# Antibody swaps against a gp53-like domain

The antibody Fv described here covered a surface of loops and short stretches of strand on a gp53-like domain-containing protein from Enterobacterales. The surface was largely polar, with charged side chains and exposed backbone among a few hydrophobic residues.

Target sequence: MGEAAKLEAATAQLGANGWLYIPVLGGRKIIVQWGLLTGDSTYTIKFPIAFPGGGLSMVAMAHTTDSADVNMVTMTNGFIRDKSSAYVVCGRTVNGVQQLFERSVYWLAIGY

Starting design: VH: QVQLQESGPGLVKPSETLSLTCTVSGFSLSGYEWHWVRQAPGKGLEWLGVIDSDLPTYYNTPFTSRLTISVDTSKNQFSLKLSSVTAADTAVYYCARTRDNALAHWGQGTLVTVSS VL: EIVLTQSPDFQSVTPKEKVTITCRASQSVGSSLHWYQQKPDQSPKLLIKHADELLSGIPSRFSGSGSGTDFTLTINSLEAEDAATYYCQQYFDLPLTFGQGTKLEIK

Backbone model:
């Protein structure tokens, strides 16, 4: 490398599911991935691309028009399972009883 | 068990509006994705659009000016209207429901012929 | 939009043989690809979701593999009842798109 080191350009695949690759100096990177899960209450996410170093964090949010009903609280639980996958469960609490809830879920994961 | 049934006229004249209804039994429409897919005779599957009570309706690009998909929750039905039809719109029309991002439940299909 | 190209368009096959059908996407779809089977005068039937997950009730002779742009459906010992048209379908982005189909017939 006879020239000053250059940071590689960020690359991405944009869409309803997608990823963004952000190079960091020294050959490092951050990868952000996202998607939409539909038509169930329990989901295995296969990431658009694998995280070569591993996942760091994720969030998921159920989309529901029932959010104004204080007696029906919608929640998502989830975790990054491995470099290529995550798990998400959508549930709700009705009168203090927790149950599965079939709803669309938006998710976002960060790793490297 | 979820069942979907397409209904509507089997013959539509050119330039008129094709109108179909999908009646859903065994499951509520609310909170789920409902699709229309068509198949011209001897051809492949063509996705038309999707409706969801919680998300915006989305139409496939060639149909954005002619297609309307709507829902009637009181009748547990969703509908398709395709305006200004031509012979190219002759097809079997399917309604379908998503499970785990896949079109897991399909109606039996109804043939609509566009002819004078 | 994402174009899916299947190969072959048509294949005449002998029972008990292994059959391979391919689907190539115009851009990466990760594992966001499904396979459907459609017999004559019937609705499509979901066989495989997320590239490689066989649905309950589908015979184990069916399998799927691939990720990114190249995907394969395999039938490991063709039965006469497997004569049908097979479609791949991506859900990575809207609009949803199908491959053109692969028709299998029994010799």
């Amino acid at each position: 490398m006879g020239e000053a080191a250059k940071l590689e350009a960020a690359t991405a695949q944009l869409g309803a599911n997608g990823w963004l690759y952000i190079p960091v100096l020294g050959g490092r990177k951050i990868i952000v991935q996202w998607g939409l899960l539909t038509g169930d209450s329990t989901y295995t996410i296969k990431f658009p691309i694998a995280f070569p170093g591993g996942g760091l964090s994720m969030v998921a949010m159920a989309h529901t028009t029932d959010s104004a009903d204080v007696n029906m609280v919608t929640m998502t639980n989830g975790f990054i399972r491995d470099k290529s996958s995550a798990y998400v469960v959508c549930g709700r609490t009705v009168n203090g009883v927790q149950q599965l809830f079939e709803r669309s879920v938006y998710w976002l994961a960060i790793g490297y | 068990q979820v069942q979907l049934q397409e209904s509507g006229p089997g013959l539509v004249k050119p330039s008129e509006t094709l109108s179909l209804t999908c009646t859903v039994s065994g499951f509520s429409l609310s909170g789920y994705e409902w699709h229309w897919v068509r198949q011209a005779p001897g051809k492949g599957l063509e996705w038309l659009g999707v409706i969801d009570s919680d998300l915006p309706t989305y139409y496939n690009t060639p149909f954005t000016s002619r297609l309307t998909i709507s829902v009637d929750t009181s009748k547990n039905q969703f509908s398709l209207k395709l305006s200004s039809v031509t012979a190219a719109d002759t097809a079997v029309y399917y309604c379908a429901r998503t499970r785990d991002n896949a079109l897991a439940h399909w109606g039996q299909g109804t043939l609509v012929t566009v002819s004078s | 939009e994402i174009v899916l190209t299947q190969s072959p368009d048509f294949q005449s096959v002998t029972p008990k043989e292994k059959v391979t059908i391919t689907c190539r996407a115009s851009q990466s779809v990760g594992s966001s690809l499904h396979w459907y089977q459609q017999k004559p005068d019937q609705s499509p039937k979901l066989l495989i979701k997320h590239a490689d997950e066989l649905l309950s009730g589908i015979p184990s002779r069916f399998s799927g593999s691939g990720s990114g742009t190249d995907f394969t459906l395999t039938i490991n010992s063709l039965e006469a009842e497997d004569a049908a048209t097979y479609y791949c379908q991506q859900y990575f982005d809207l609009p949803l798109t199908f491959g053109q189909g692969t028709k299998l017939e029994i010799k």

Binder residues carry the prefix H: (heavy) or L: (light), and target residues have none. Numbering is sequential along each chain and follows no antibody scheme. The heavy chain lay over Leu36 to Asp40, His63 to Thr65, and the region around Glu102, while the light chain covered Gln13 to Asn17, Lys46 and Pro48. All structures and binding outcomes here were computed, not measured.

## 1. H:E33D

H:Glu33, in CDR-H1, packed against Thr38 and hydrogen-bonded to it. Given H:E33D, predicted binding to the target dropped. Aspartate still touched Thr38 but made no hydrogen bond, and bonds from H:Asp54 to Thr65 and from H:Asn101 to the Thr38 side chain also went. The shorter side chain may have unsettled its neighbours.

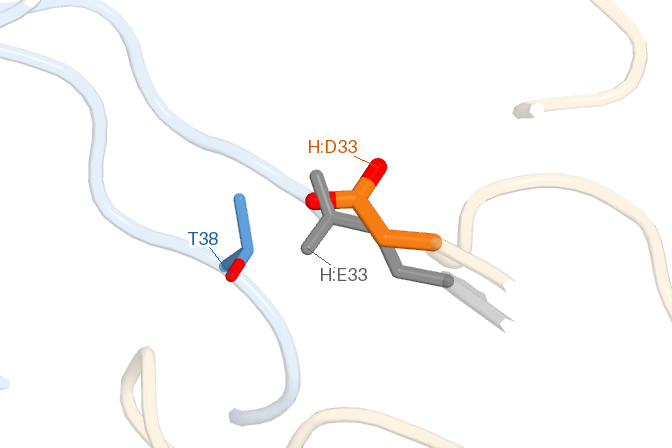
H:E33D beside Thr38, with the old side chain in gray, the new one in orange and target residues in blue. These views use one predicted model apiece and draw its polar contacts as dashes; the text counts only contacts that most of the models share.

## 2. H:R97K

H:Arg97, in CDR-H3, formed a salt bridge with Glu102. The predicted affinity of the H:R97K variant, set against the running best, came out far behind. The variant could not be placed reliably on the target. Since lysine kept the charge, arginine's reach or its broad hydrogen-bonding head probably mattered.

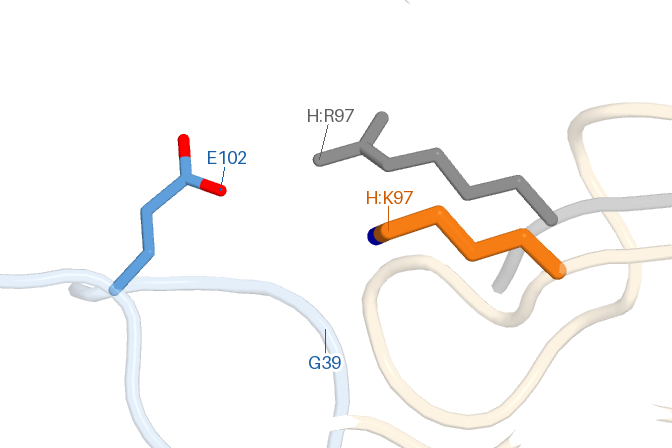
H:R97K with the target's Gly39 and Glu102.

## 3. H:F27N

H:Phe27, in CDR-H1, only grazed Glu102. H:F27N seemed to enhance predicted affinity, and this variant became the running best. Asparagine had no lasting target contact. The hydrogen bond to the Gly39 backbone passed from H:Arg99 to H:Arg97, and H:Glu33 lost its bond to Thr38. These shifts did not clearly explain the gain.

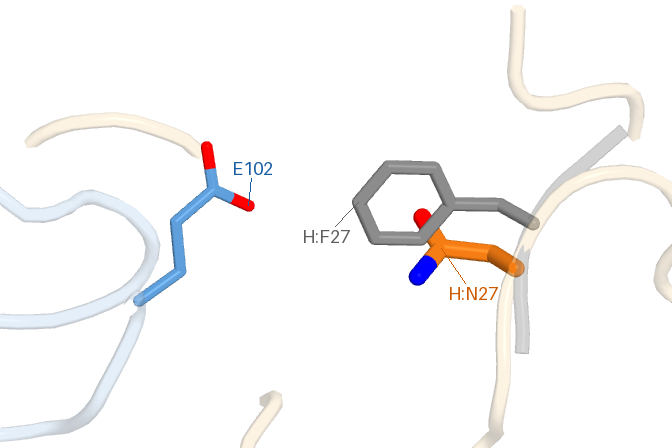
H:F27N with the target's Glu102.

## 4. H:R99K

H:Arg99, in CDR-H3, lay against Asp40 and formed salt bridges with it and Glu102. With H:R99K applied, modelled binding was greatly reduced. Lysine paired with Asp40 alone, while H:Arg97 lost its hydrogen bond to Gly39 and H:Asn101 its bond to the Thr38 side chain. Failure to span the acidic pair probably contributed.

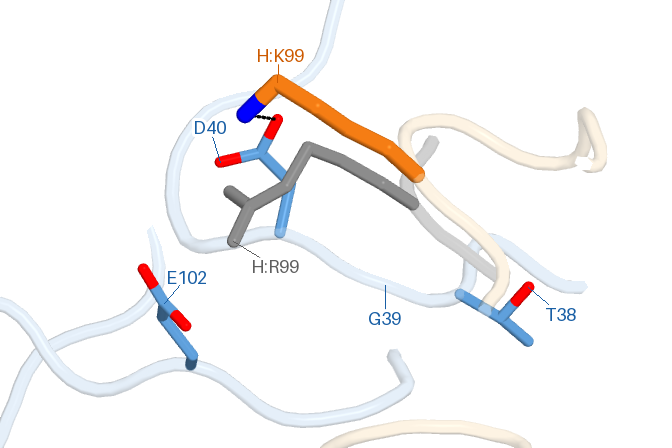
H:R99K among Thr38, Gly39, Asp40 and Glu102.

## 5. H:Y32H

H:Tyr32, in CDR-H1, rested on Gly39 and Glu102 and hydrogen-bonded to the latter. The binder with H:Y32H was predicted to be a hit comparable to the running best, and the swap was not kept. Histidine retained only the packing on Glu102. Changes nearby, including a salt bridge from H:Arg97 to Glu102 and a hydrogen bond from H:Glu33 to Thr38, may have compensated.

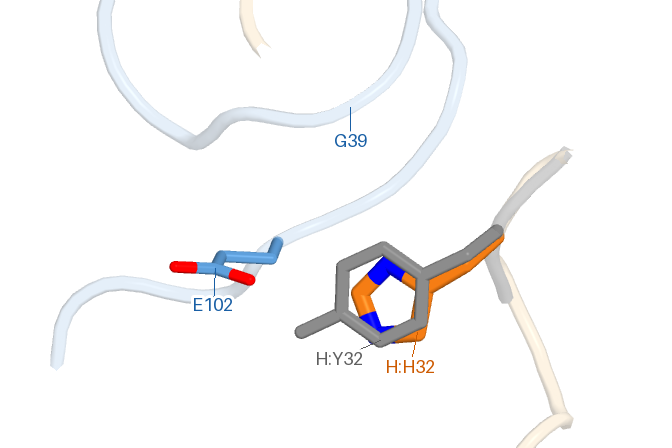
H:Y32H with the target's Gly39 and Glu102.

## 6. L:S32Y

L:Ser32, in CDR-L1, made no consistent contact with the target. Owing to L:S32Y, the modelled complex strengthened, and the swap joined H:F27N in the running best. Tyrosine packed against Asn17 and Pro48 and hydrogen-bonded to the Lys46 backbone. Its ring apparently filled a gap that serine could not cross, bringing the hydroxyl within reach of a partner.

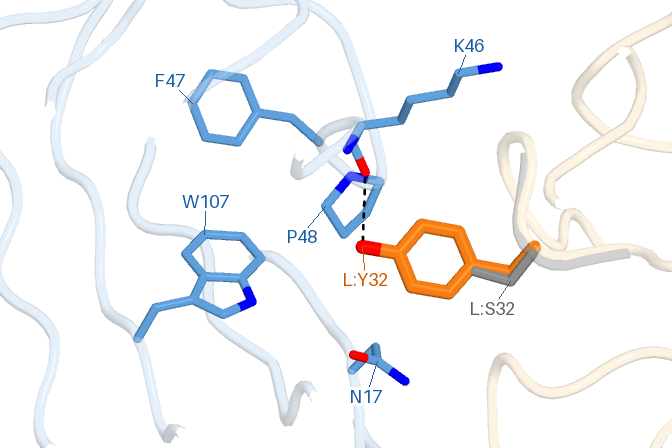
L:S32Y among Asn17, Lys46, Phe47, Pro48 and Trp107.

## 7. L:Y32N

L:Y32N replaced the new tyrosine, which touched Asn17, Pro48 and the Lys46 backbone. Against the running best, this variant's computed affinity came out far behind. No dependable bound arrangement emerged, so its contacts could not be read. Losing the ring probably hurt, though that alone did not explain why earlier designs with serine here had docked.

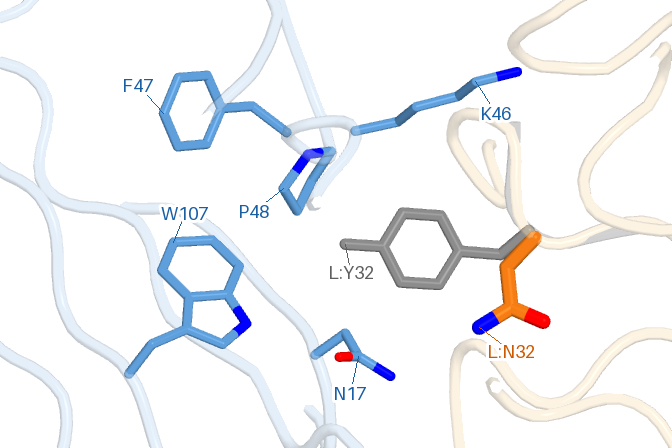
L:Y32N laid onto the earlier design's pose, with Asn17, Lys46, Phe47, Pro48 and Trp107.

## 8. L:L94Y

L:Leu94, in CDR-L3, had no stable hold on the target. L:L94Y appeared to enhance computed affinity and was carried into the running best. Tyrosine packed against Ala16, although H:Arg97 lost its hydrogen bond to the Gly39 backbone. The longer side chain probably helped by covering more of a target loop that CDR-L3 already held.

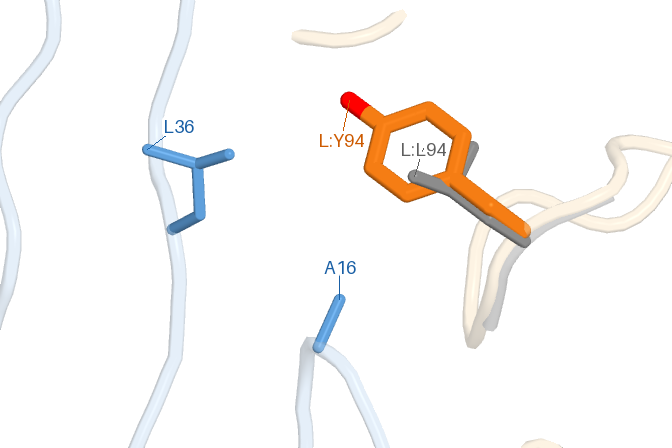
L:L94Y with the target's Ala16 and Leu36.

## 9. H:R99K

H:R99K was repeated with the new light-chain tyrosines in place, where H:Arg99 still bridged Asp40 and Glu102. With the swap applied, predicted binding was maintained, and the running best kept arginine. This time lysine paired with Glu102 as well as Asp40, though H:Asp100 came close to the like-charged Asp40. The contrast with variant 4 suggested that spanning the acidic pair mattered more than which basic residue did it.

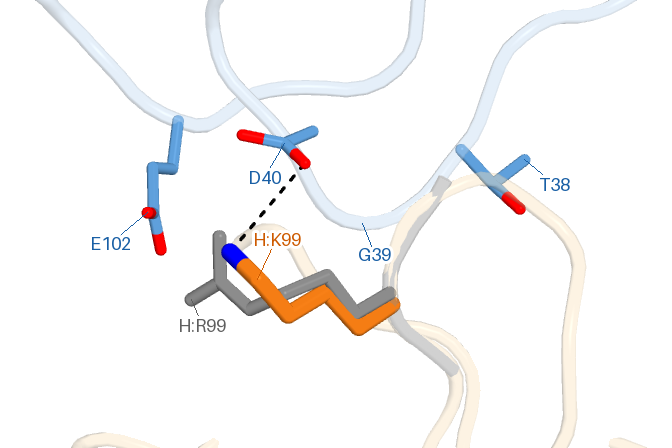
H:R99K with the target's Thr38, Gly39, Asp40 and Glu102.

## 10. L:F92H

L:Phe92, in CDR-L3, packed against Gln13, Asn17 and Pro48, and its backbone hydrogen-bonded to Asn17. The binder with L:F92H was a weaker predicted hit than the running best. Histidine added hydrogen bonds to Gln13 and to backbone groups of Leu14, Ala16 and Asn17, but no longer packed on Asn17 or Pro48. The polar contacts, which had to compete with water, probably could not repay the lost packing.

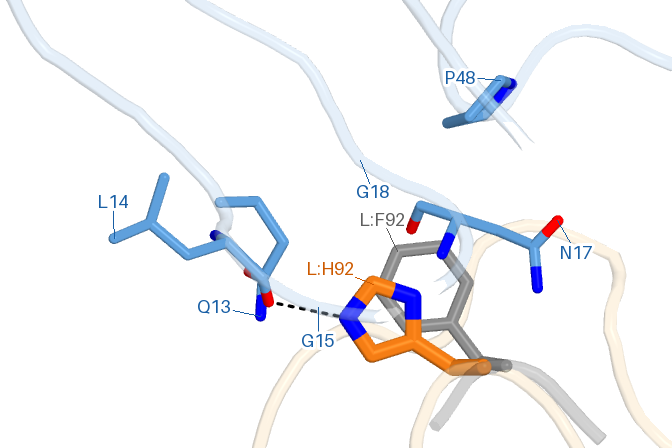
L:F92H among Gln13, Leu14, Gly15, Asn17, Gly18 and Pro48.

## 11. L:F92S

L:F92S removed the same ring from its place against Gln13, Asn17 and Pro48. Owing to this swap, the predicted complex weakened. Serine preserved the backbone hydrogen bonds to Asn17 but none of the packing, again suggesting that phenylalanine's nonpolar surface was valuable.

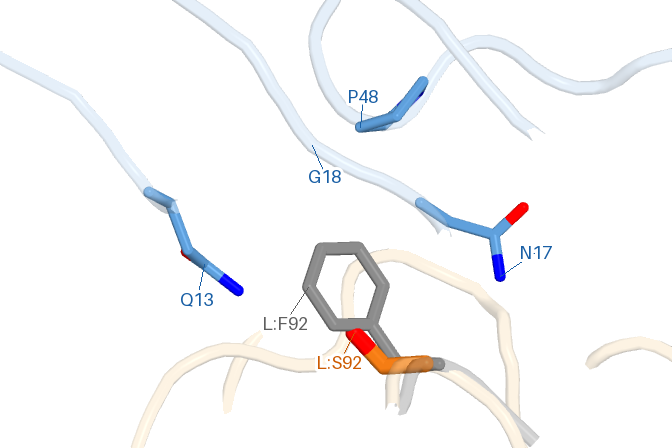
L:F92S with the target's Gln13, Asn17, Gly18 and Pro48.

## 12. H:Y32H

H:Y32H was repeated on the current running best, where H:Tyr32 packed against Glu102 and hydrogen-bonded to it. Given this swap, computed binding stayed level, and tyrosine was retained. Histidine kept the packing without the bond. H:Arg97 again paired with Glu102 and H:Glu33 bonded to Thr38, perhaps offsetting that loss and the approach of H:Asp54 to the like-charged Asp66.

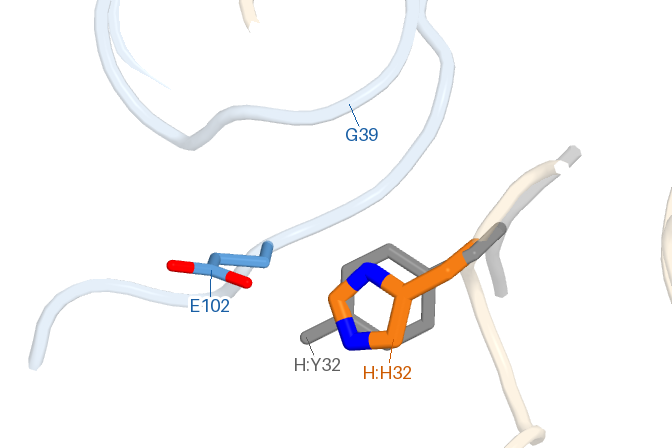
H:Y32H beside Gly39 and Glu102.

## 13. H:N27F

H:N27F undid the earlier swap at H:Asn27, which had no persistent target contact. The variant's predicted affinity came out even with the running best, so asparagine stayed. Phenylalanine did not engage the target either. H:Arg99 and H:Asp100 gained bonds to the Gly39 backbone, while H:Asp100 neared the like-charged Asp40. Asparagine's earlier advantage apparently depended on the rest of the design.

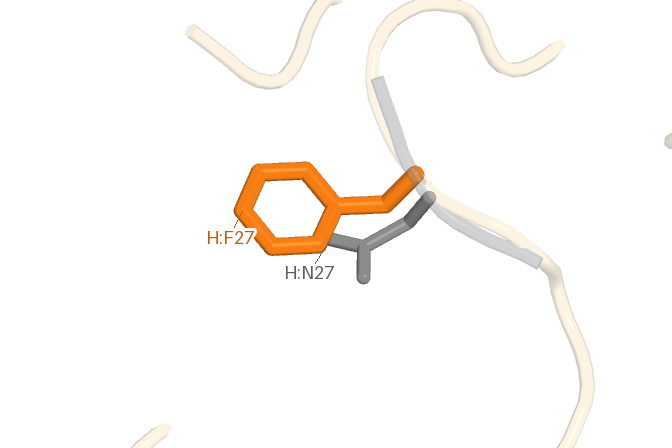
H:N27F, with no target residue near enough to be drawn.

## 14. H:G31H

H:Gly31, in CDR-H1, only brushed Glu102, Arg103 and Ser104. H:G31H seemed to leave modelled affinity intact and was not carried forward. Histidine packed against Arg103 and hydrogen-bonded to it, while H:Leu55 lost its packing on His63. Gains and losses may have cancelled.

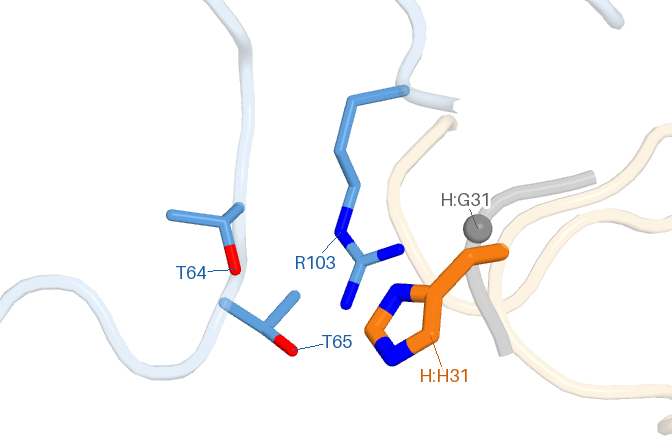
H:G31H with the target's Thr64, Thr65 and Arg103.

## 15. L:Y32F

L:Tyr32 lay against Asn17 and hydrogen-bonded to the Lys46 backbone. With L:Y32F applied, predicted binding was reduced. Phenylalanine packed on Asn17 and Pro48 but made no bond to Lys46, and H:Asn101 lost its bond to the Thr38 side chain. Since only the hydroxyl had been removed, that group probably supplied part of tyrosine's benefit.

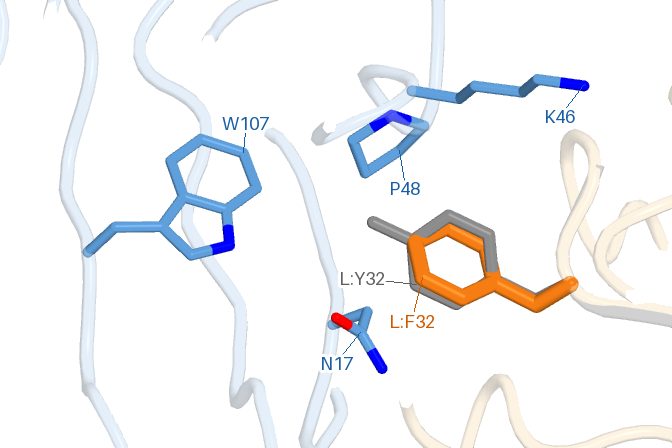
L:Y32F among Asn17, Lys46, Pro48 and Trp107.

## 16. H:D52N

H:Asp52, in CDR-H2, made only glancing contact with Ser104. The binder with H:D52N was computed to be a comparable hit, and the running best stood. Asparagine touched Ser104 just as lightly, and H:Arg97 regained its bond to the Gly39 backbone. The charge at this peripheral position seemed to matter little.

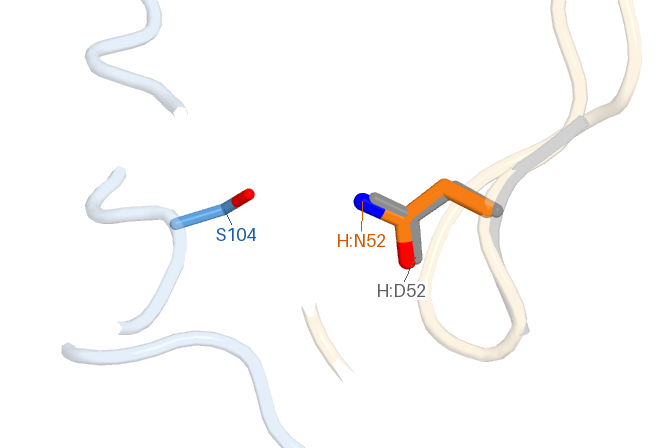
H:D52N with the target's Ser104.

## 17. H:G31D

H:G31D put an acid where H:Gly31 had skimmed Glu102, Arg103 and Ser104. Owing to the swap, the modelled complex weakened. Aspartate nevertheless formed a salt bridge with Arg103, which also gained a hydrogen bond to the H:Ser30 backbone. These contacts did not explain the loss. Stripping water from a carboxylate near the acidic Glu102 may have been costly.

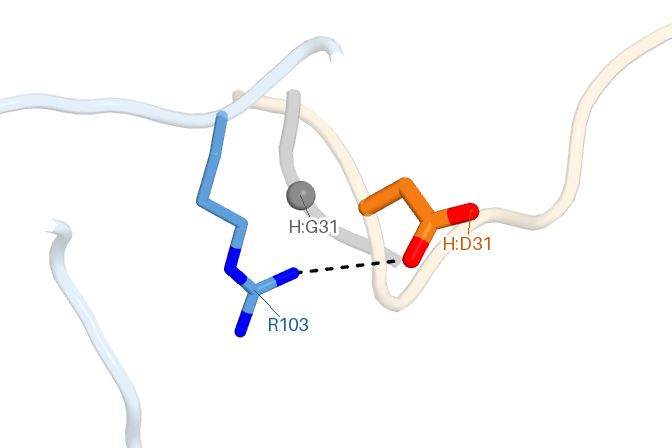
H:G31D with the target's Arg103.

## 18. H:G31Q

H:G31Q placed a neutral amide at the same glycine, on the fringe of Glu102 to Ser104. Given this swap, predicted binding stayed level, and glycine was kept. Glutamine packed on the target's Phe101 and hydrogen-bonded to the Glu102 backbone. Elsewhere, H:Arg97 and H:Thr98 gained hydrogen bonds while H:Asp54 and H:Asn101 lost some, apparently an even trade.

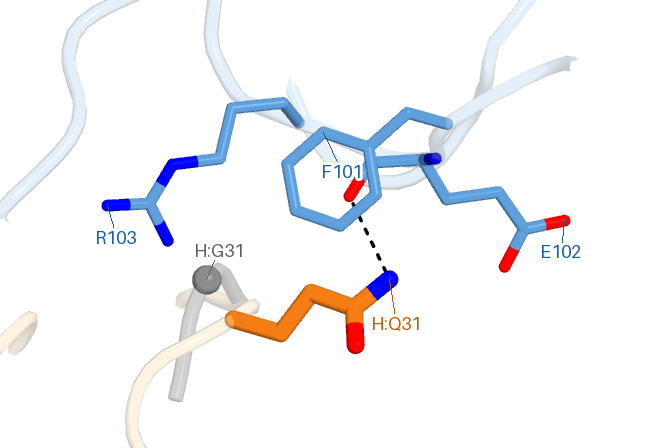
H:G31Q with the target's Phe101, Glu102 and Arg103.

## The final design

The overall best was variant 8, carrying H:F27N/L:S32Y/L:L94Y. It was predicted to bind far better than the start, with a confidently modelled interface.

Final sequence: VH: QVQLQESGPGLVKPSETLSLTCTVSGNSLSGYEWHWVRQAPGKGLEWLGVIDSDLPTYYNTPFTSRLTISVDTSKNQFSLKLSSVTAADTAVYYCARTRDNALAHWGQGTLVTVSS VL: EIVLTQSPDFQSVTPKEKVTITCRASQSVGSYLHWYQQKPDQSPKLLIKHADELLSGIPSRFSGSGSGTDFTLTINSLEAEDAATYYCQQYFDYPLTFGQGTKLEIK

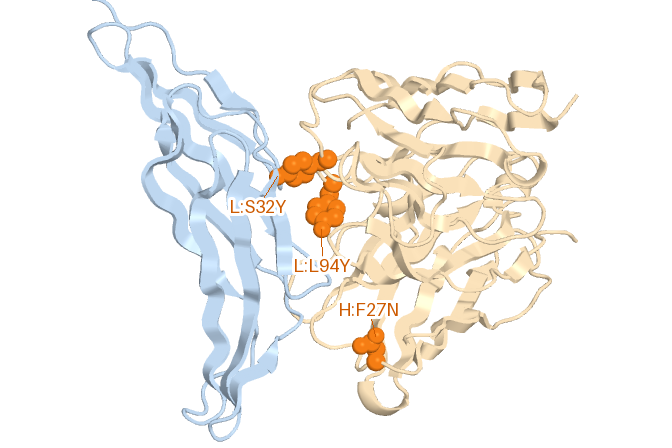
The whole final complex, with the target in pale blue, the binder in pale orange and side chains that differ from the start as orange spheres.

## What this target wanted from a binder

On the light chain, the predictions favored aromatic side chains around Ala16, Asn17 and Pro48. L:Tyr32 supplied a ring and a hydroxyl that reached the Lys46 backbone, L:Phe92 gave nonpolar packing, and L:Tyr94 covered Ala16. L:Asp52 and L:Glu53 formed salt bridges with Lys46 but were never varied.

On the heavy chain, they favored arginine at H:97, glutamate over aspartate at H:33, and a basic residue at H:99 spanning Asp40 and Glu102, which arginine did more reliably than lysine. H:Asp100 and H:Asn101 held Thr38, and H:Asp54 and H:Leu55 covered the His63 region, though none of these was swapped.

The predictions argued against shrinking the light-chain aromatics at L:32 and L:92, trading the packing of L:Phe92 for hydrogen bonds, placing aspartate at H:31, and assuming that a swap was safe because it kept the charge. Histidine at H:32, asparagine at H:52 and the neutral swaps at H:31 were tolerated, but brought no predicted gain in binding.